Q: What are the two sequences?

A: The target is a DUF4160 domain-containing protein from Longimicrobium sp., or possibly one domain of it.

Target: MPVIIREGSWRIWIHTDDHGRPHVHVYRRGARAKILLPTAGAPAGVLSRRAMTDRDAVAAVALVEVYAEELMSAWRRIHGLSETD

Starting binder, a 93-residue minibinder: SRLRRLRRIYKRYARRLVRIAERSKYHLRLARKSGRKIRRARSPRRVVRLARRFAVRFLEIFRLRHAGEKKKGREIARLGREMLRKMRRVARE

This is the structural model for those sequences.
């Protein structure tokens, strides 16, 4: 799976075989989380996390929120275009 | 120039963001530090990267220090995205 974004020690990617509500995988030094992309009226949220402190989760959510437009565009390209064509 | 226009966008949004978080000297310090780096940057791509890093860290600090202020946190996130959208547009000109 390609890394979509690198920001400091954070890595974000989108799994090609994930479906359902748009979400991304974030990784940092062994910590990992699935984070829902923000939508109209709803902020980003943690779906699940492993080996991730509360502080790291706040940082990860902030990262996803700021990158939300790029990440949603990538999600749609990976999942939407493949399904319709 | 594109660099001058990008720096002006940063300054406008940093001022708005700091106003929302005005009780925190930490946010003022962050905005000044990021501003110095942005003024020294020689390429549009670096200015946008520095502004993005600023936006992420600003929001992170706000949520760690002001956890109960969810409405302000959402506005900070929205303004950060808006700033970066405008900057990316100028950087591509």
């Amino acid at each position: 799976m390609p890394v979509i974004i690198r920001e400091g020690s954070w890595r974000i990617w989108i799994h090609t075989d994930d479906h359902g509500r748009p979400h991304v995988h974030v990784y940092r030094r062994g910590a990992r989380a699935k984070i829902l992309l923000p939508t109209a009226g709803a902020p980003a949220g943690v779906l699940s996390r492993r080996a991730m402190t509360d502080r790291d989760a706040v940082a990860a959510v902030a990262l996803v929120e700021v990158y939300a437009e790029e990440l949603m565009s990538a999600w749609r390209r990976i999942h939407g275009l493949s399904e319709t064509d | 120039s594109r660099l001058r226009r990008l720096r002006r966008i940063y300054k406008r949004y940093a001022r708005r963001l700091v106003r929302i978080a005005e009780r925190s000297k930490y946010h003022l310090r962050l905005a000044r530090k990021s501003g110095r780096k942005i003024r020294r940057a020689r390429s549009p791509r670096r200015v946008v990267r520095l502004a993005r890093r600023f936006a992420v860290r600003f929001l992170e600090i706000f949520r760690l220090r002001h956890a109960g202020e969810k409405k302000k946190g959402r506005e900070i996130a929205r303004l950060g995205r808006e700033m970066l959208r405008k900057m990316r547009r100028v950087a591509r000109e």

Q: Where do they meet?

A: The target site is mostly helical, running from R55 to E70, with strand residue E7 and loop residues P38 and P43 nearby. Target V58, A59, A62, L63, V66 and Y67 offer largely nonpolar surface, E65, E69 and E70 are acidic, and R55 is basic. The binder faces them with helices 3 and 4. All structures and binding effects here are computed from modelled interfaces, not measured.

Q: Each design is compared with the baseline, the best so far. What does binder mutation R63K do?

A: It is predicted to be advantageous and enters the baseline. On helix 3, arginine forms a salt bridge with target E65. Lysine keeps that bridge and also rests against target V58, so its slimmer chain may fit this spot better.

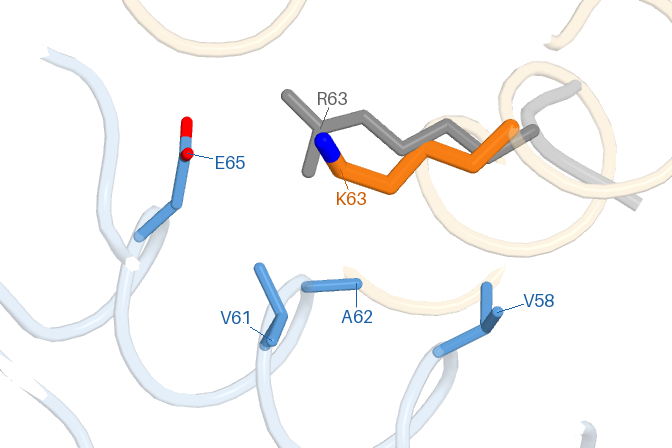
R63K, with the old side chain gray, the new one orange, and target V58, V61, A62 and E65 blue. Throughout, dashed lines are the polar contacts of just the one model drawn; the discussion ignores those that don't recur across predictions.

Q: What about R85E, on helix 4?

A: The prediction is that it is damaging, so R85 stays. A salt bridge with target E69 gives way to neighboring negative charges, which probably repel. Binder R81 also loses its contact with that glutamate.

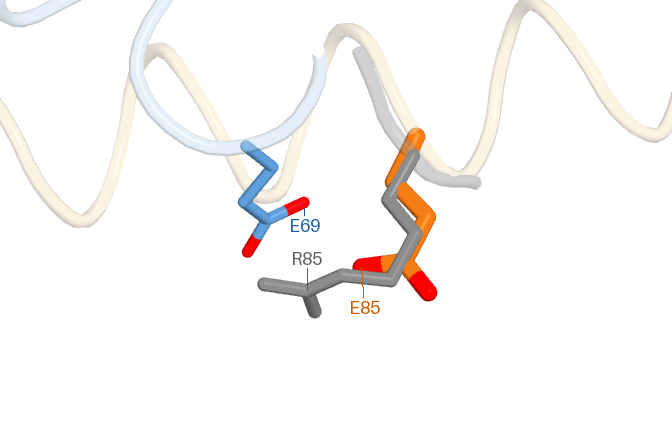
R85E beside target E69.

Q: And L64Y, on helix 3?

A: It is predicted to be tolerated, with no real change, and is not adopted. Leucine touches target R55 and V58, tyrosine only R55. Binder E60 gains a salt bridge with target R55, but binder R57 comes close to that same positive charge and binder K63 leaves target V58. Gains and losses may cancel.

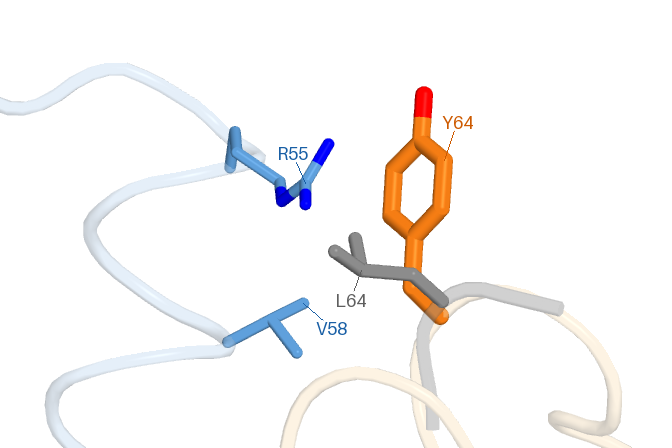
L64Y with target R55 and V58.

Q: How does V56I+E60F+A67P+E69D fare?

A: This design is predicted to be severely damaging and is dropped. In the baseline, binder V56 lies against target L63 and V66, and binder E60 against target A59, while the binder's loop residues A67 and E69 have no steady partner. The mutant cannot be placed reliably, and no single mutation can be blamed from this design.

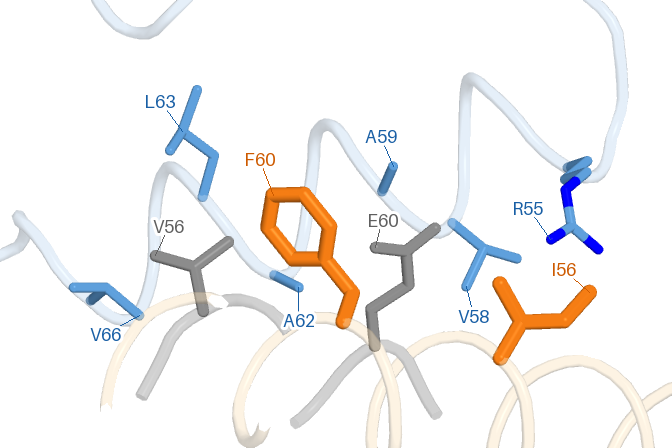
E60F and V56I with target R55, V58, A59, A62, L63 and V66.

Q: What happens with E60R alone?

A: Heavy damage is predicted, and E60 stays. Its contact with target A59 gives way to an uncertain binding arrangement. One possible reason is that arginine brings positive charge near target R55.

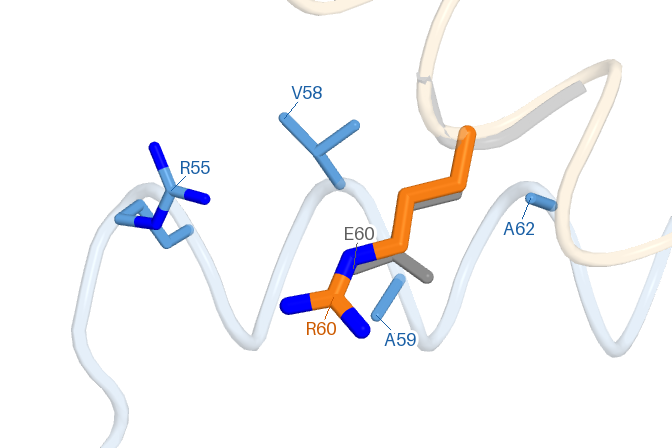
E60R with target R55, V58, A59 and A62.

Q: What about L59E+L64G?

A: The pair is predicted to be very damaging and is discarded. Binder L59 normally meets target A62 and E65, and binder L64 covers target R55 and V58. The mutant has no dependable placement. An acid near target E65 and the loss of a side chain at binder position 64 are both plausible causes.

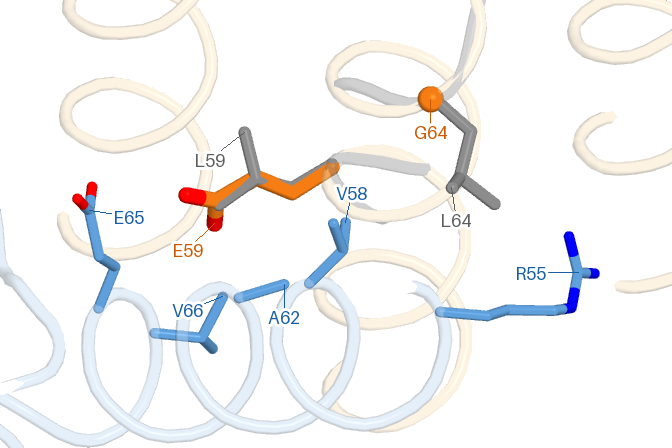
L64G and L59E laid onto the earlier design's pose, with target R55, V58, A62, E65 and V66.

Q: And L59A by itself?

A: It too is predicted to be strongly damaging, with no clear docking position. Alanine suits a helix and adds no charge, so the likely problem is that it cannot fill leucine's space against target A62 and E65.

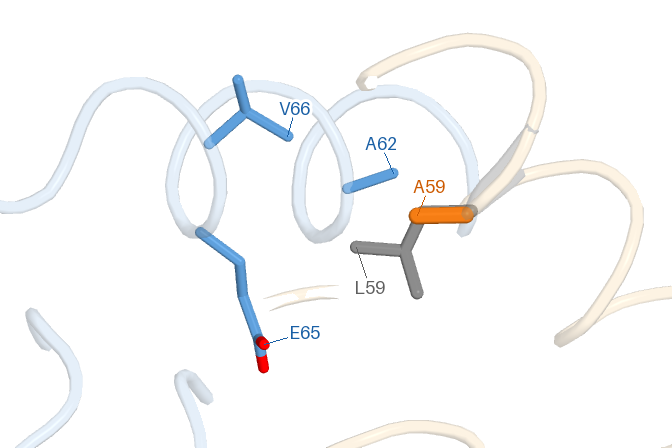
L59A laid onto the earlier design's pose, with target A62, E65 and V66.

Q: What does L59G do?

A: Again the predicted effect is severely damaging, and the placement is uncertain. Glycine removes the side chain that meets target A62 and E65 and may also loosen helix 3. The baseline keeps L59.

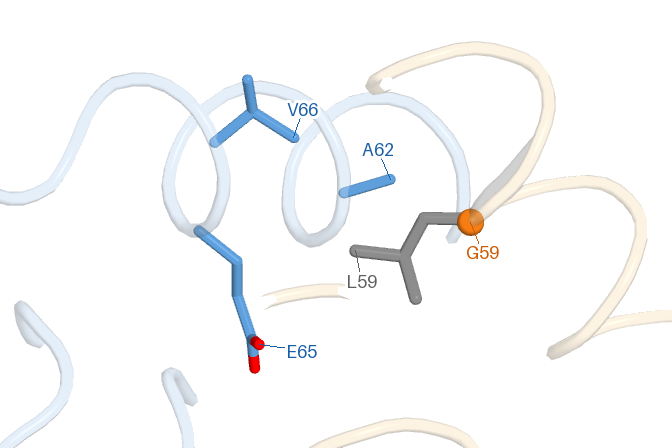
L59G laid onto the earlier design's pose, with target A62, E65 and V66.

Q: How about E60F+R74N?

A: This pair is predicted to be advantageous, and both mutations join K63 in the baseline. Where glutamate touches only target A59, phenylalanine spreads across target R55, V58 and A59. On helix 4, binder R74 has no steady partner, and asparagine just grazes target P43. The ring's broader nonpolar contact is an appealing explanation, although this design does not separate the mutations.

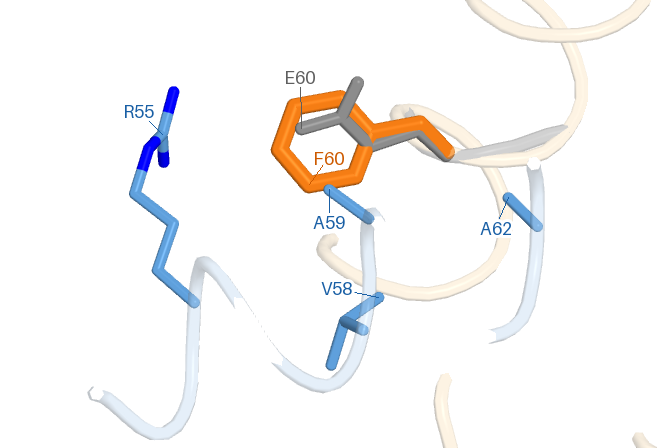
E60F with target R55, V58, A59 and A62.

Q: What does V56I do on its own?

A: It is predicted to be highly damaging and is rejected. Valine nestles against target L63 and V66, whereas the isoleucine version finds no reliable fit. Isoleucine is only a methylene larger, which suggests very little spare room. This mutation could also account for the earlier design containing it.

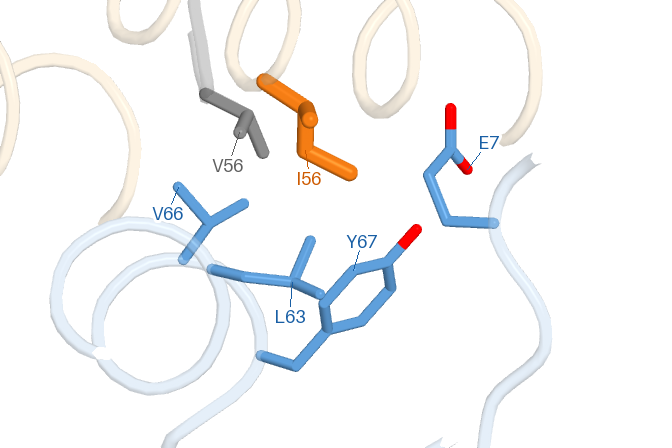
V56I with target E7, L63, V66 and Y67.

Q: And L59N+N74Q?

A: The combination is predicted to be damaging, so the baseline stands. Binder N59 still touches target A62 and hydrogen-bonds to its backbone and to target E65, while binder position 74 still only brushes target P43. Binder K63 regains a salt bridge with target E65, but binder R81 and R88 lose theirs with target E65 and E69 respectively, and binder L64 leaves target R55. The new polar contacts apparently do not repay the losses, though either mutation could contribute.

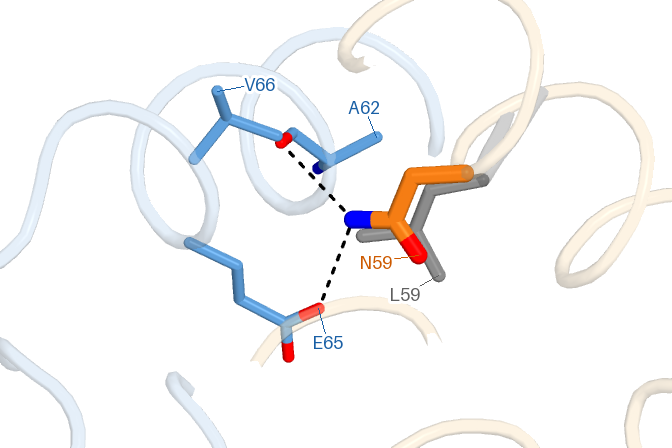
L59N with target A62, E65 and V66.

Q: What comes of L59Y+A77Y+R81K+R88K?

A: It is predicted to be very damaging, cannot be docked with confidence, and is set aside. In the baseline, binder L59, A77 and R81 all meet target E65, with R81 binding both its side chain and backbone, and binder R88 pairs with target E69. The tyrosines might crowd the space around target E65, or lysine might not reproduce R81's bonds, but the causes cannot be separated.

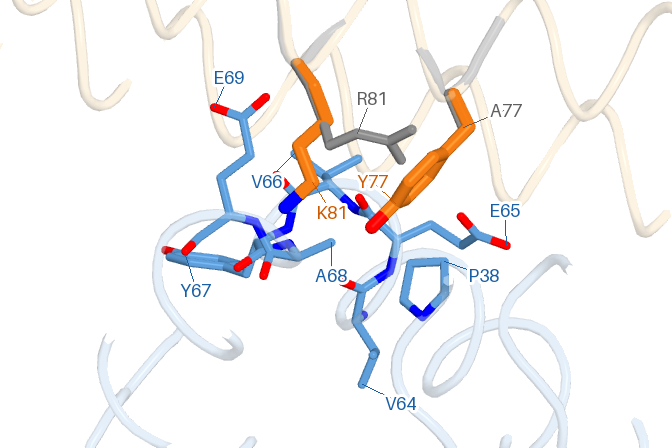
R81K and A77Y laid onto the earlier design's pose, with target P38 and V64 through E69.

Q: What about V56I+R92A?

A: Severe damage is predicted, again with no trustworthy placement, and neither mutation is kept. Binder R92, on helix 4, has no steady target contact. V56I, facing target L63 and V66, has this effect alone, and R92A does not rescue it.

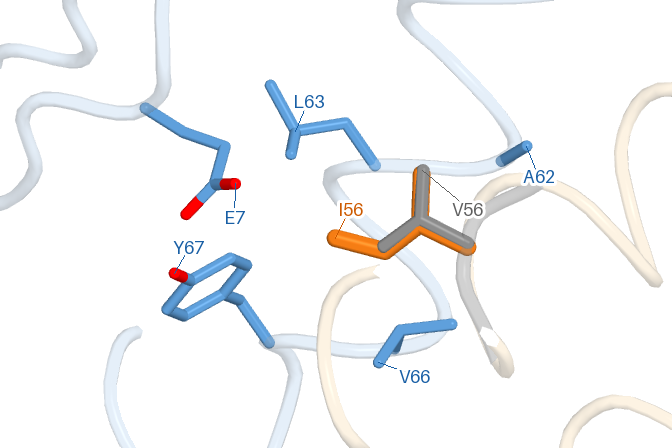
V56I laid onto the earlier design's pose, with target E7, A62, L63, V66 and Y67.

Q: And R39A, on helix 2?

A: It is predicted to be strongly damaging, so R39 stays. The binder's position becomes uncertain even though this arginine has no steady contact with the target. The contacts do not explain the result.

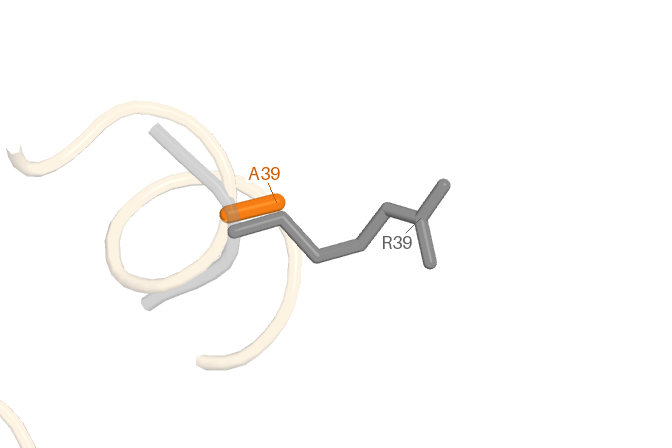
R39A, with no target residue close enough to be drawn.

Q: How does A55V+R85V do?

A: This design is predicted to be damaging and is not carried forward. Binder position 55, on helix 3, touches target V66 either way. Binder V85 only skims target E69, where arginine forms a salt bridge. Binder R81 also loses its bridge with target E65, while binder K63 gains one. Losing the charge at position 85 would fit the R85E result, but A55V may share the blame.

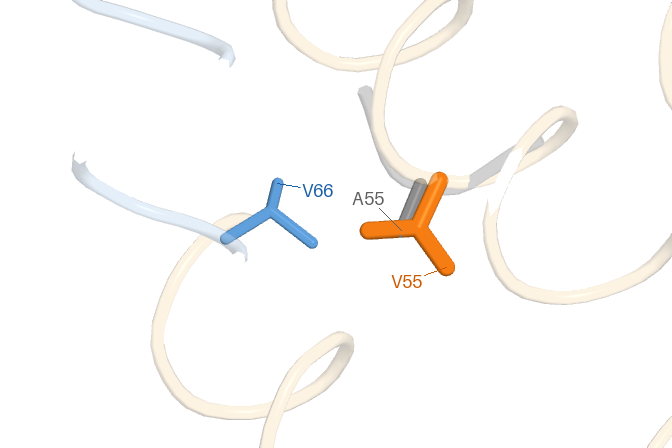
A55V beside target V66.

Q: What about R52I+R81F?

A: The prediction is heavily damaging, with no convincing bound arrangement, and the pair is dropped. Binder R52, on helix 3, leans on target Y67 and pairs with target E70. Binder R81 bonds to target E65 and touches target V66. Nonpolar replacements cannot form those salt bridges, which probably matters on such an acidic surface, though neither mutation is isolated.

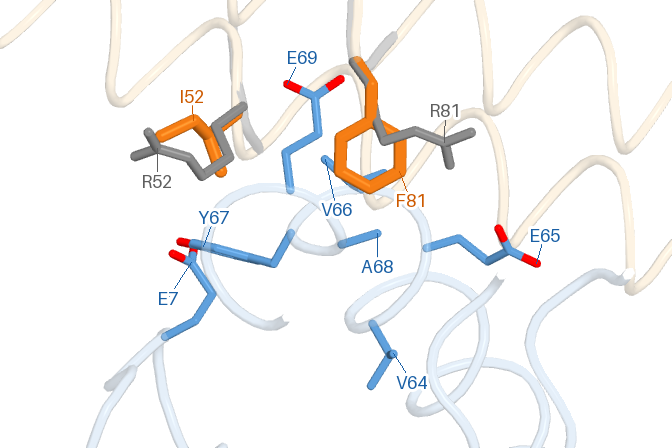
R81F and R52I laid onto the earlier design's pose, with target E7 and V64 through E69.

Q: And R52K+A55L+L64R+R88K?

A: Together they are predicted to be advantageous, and all enter the baseline. Binder K52 preserves the contacts with target Y67 and E70, and binder L55 presents a larger side chain to target V66. Binder R64 still lies along target R55 and V58, despite sharing R55's charge. Binder K88 pairs with target E70 instead of E69. Meanwhile binder R85 settles against target E69, and binder R81 leaves target V66. Keeping the salt bridges while adding nonpolar bulk may help, but no one mutation can take the credit.

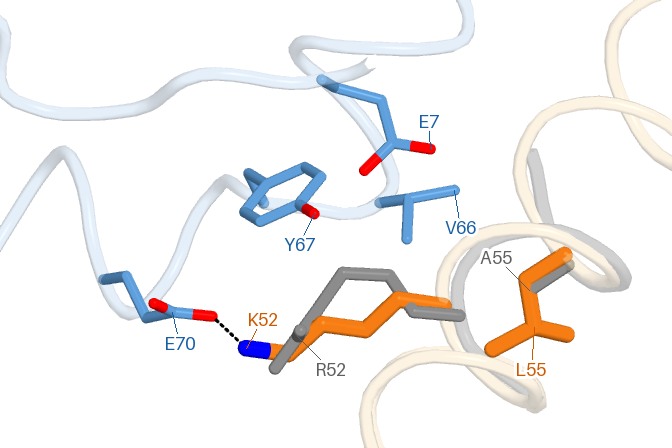
R52K and A55L with target E7, V66, Y67 and E70.

Q: What does F60R do?

A: It is predicted to be damaging, and F60 stays. Of the ring's contacts with target R55, V58 and A59, arginine keeps only A59. Binder R64 also loses target V58, although binder K63 gains target A62. As with E60R, arginine seems poorly suited to a nonpolar patch bordered by a positive charge.

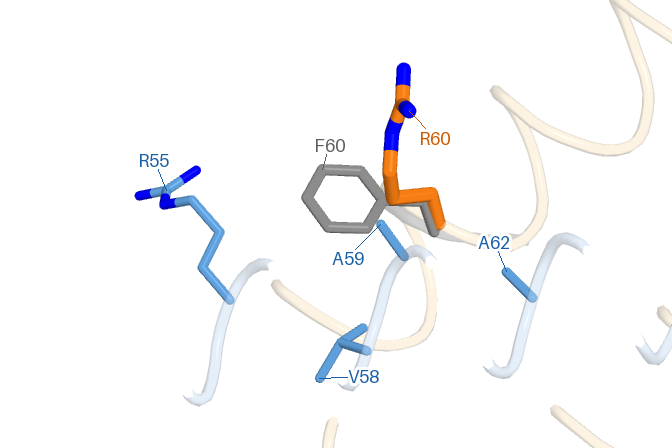
F60R with target R55, V58, A59 and A62.

Q: And L59P?

A: It is predicted to be severely damaging and is rejected. Proline keeps the contact with target A62 but loses target E65. The neighbors shift too: binder L55 leaves target V66, which binder K52 and L84 now touch, binder K63 leaves target V58, and binder R64's charge moves away from target R55. Proline lacks a backbone hydrogen-bond donor, so it may distort helix 3 as well as filling less space.

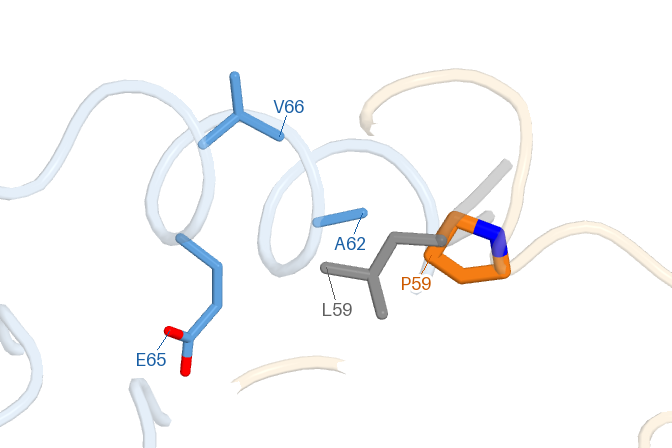
L59P with target A62, E65 and V66.

Q: Which design is best overall?

A: It is the starting binder with R52K+A55L+E60F+R63K+L64R+R74N+R88K. It is predicted to be far better than the start, and its interface is modelled with confidence.

Final binder: SRLRRLRRIYKRYARRLVRIAERSKYHLRLARKSGRKIRRARSPRRVVRLAKRFLVRFLFIFKRRHAGEKKKGNEIARLGREMLRKMKRVARE

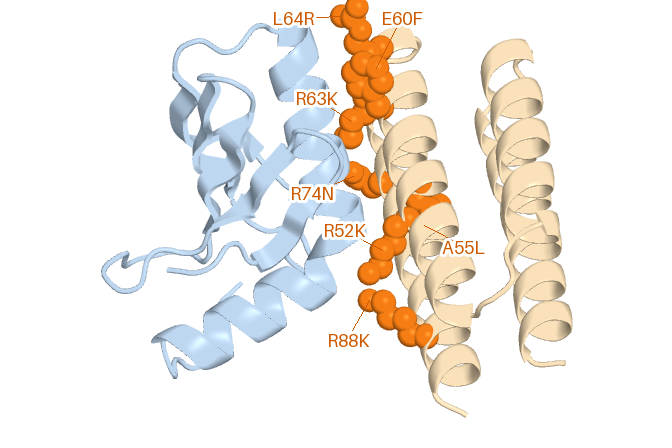
The final complex, with the target pale blue, the binder pale orange, and side chains that differ from the start as orange spheres.

Q: What does this target want from a binder?

A: The predictions favor a closely fitted nonpolar center on helix 3. That means valine at binder position 56 against target L63 and V66, leucine at 59 against target A62 and E65, and phenylalanine at 60 across target R55, V58 and A59. Lysine is preferred to arginine at binder position 63, beside target V58. Binder L55 and R64 belong to the best design, though their separate value is unknown, and position 64 also tolerates tyrosine.

Around that center, the predictions favor positive side chains facing the target's acids: binder R81 at target E65, binder R85 at target E69, and binder K52 and K88 at target E70. Binder R53, paired with target E7, is never varied.

They argue against isoleucine at binder position 56, alanine, glycine or proline at 59, arginine at 60, and glutamate at 85. Designs that swap the acid-facing arginines for nonpolar residues also fare poorly, as does alanine at binder position 39, for reasons the interface does not reveal.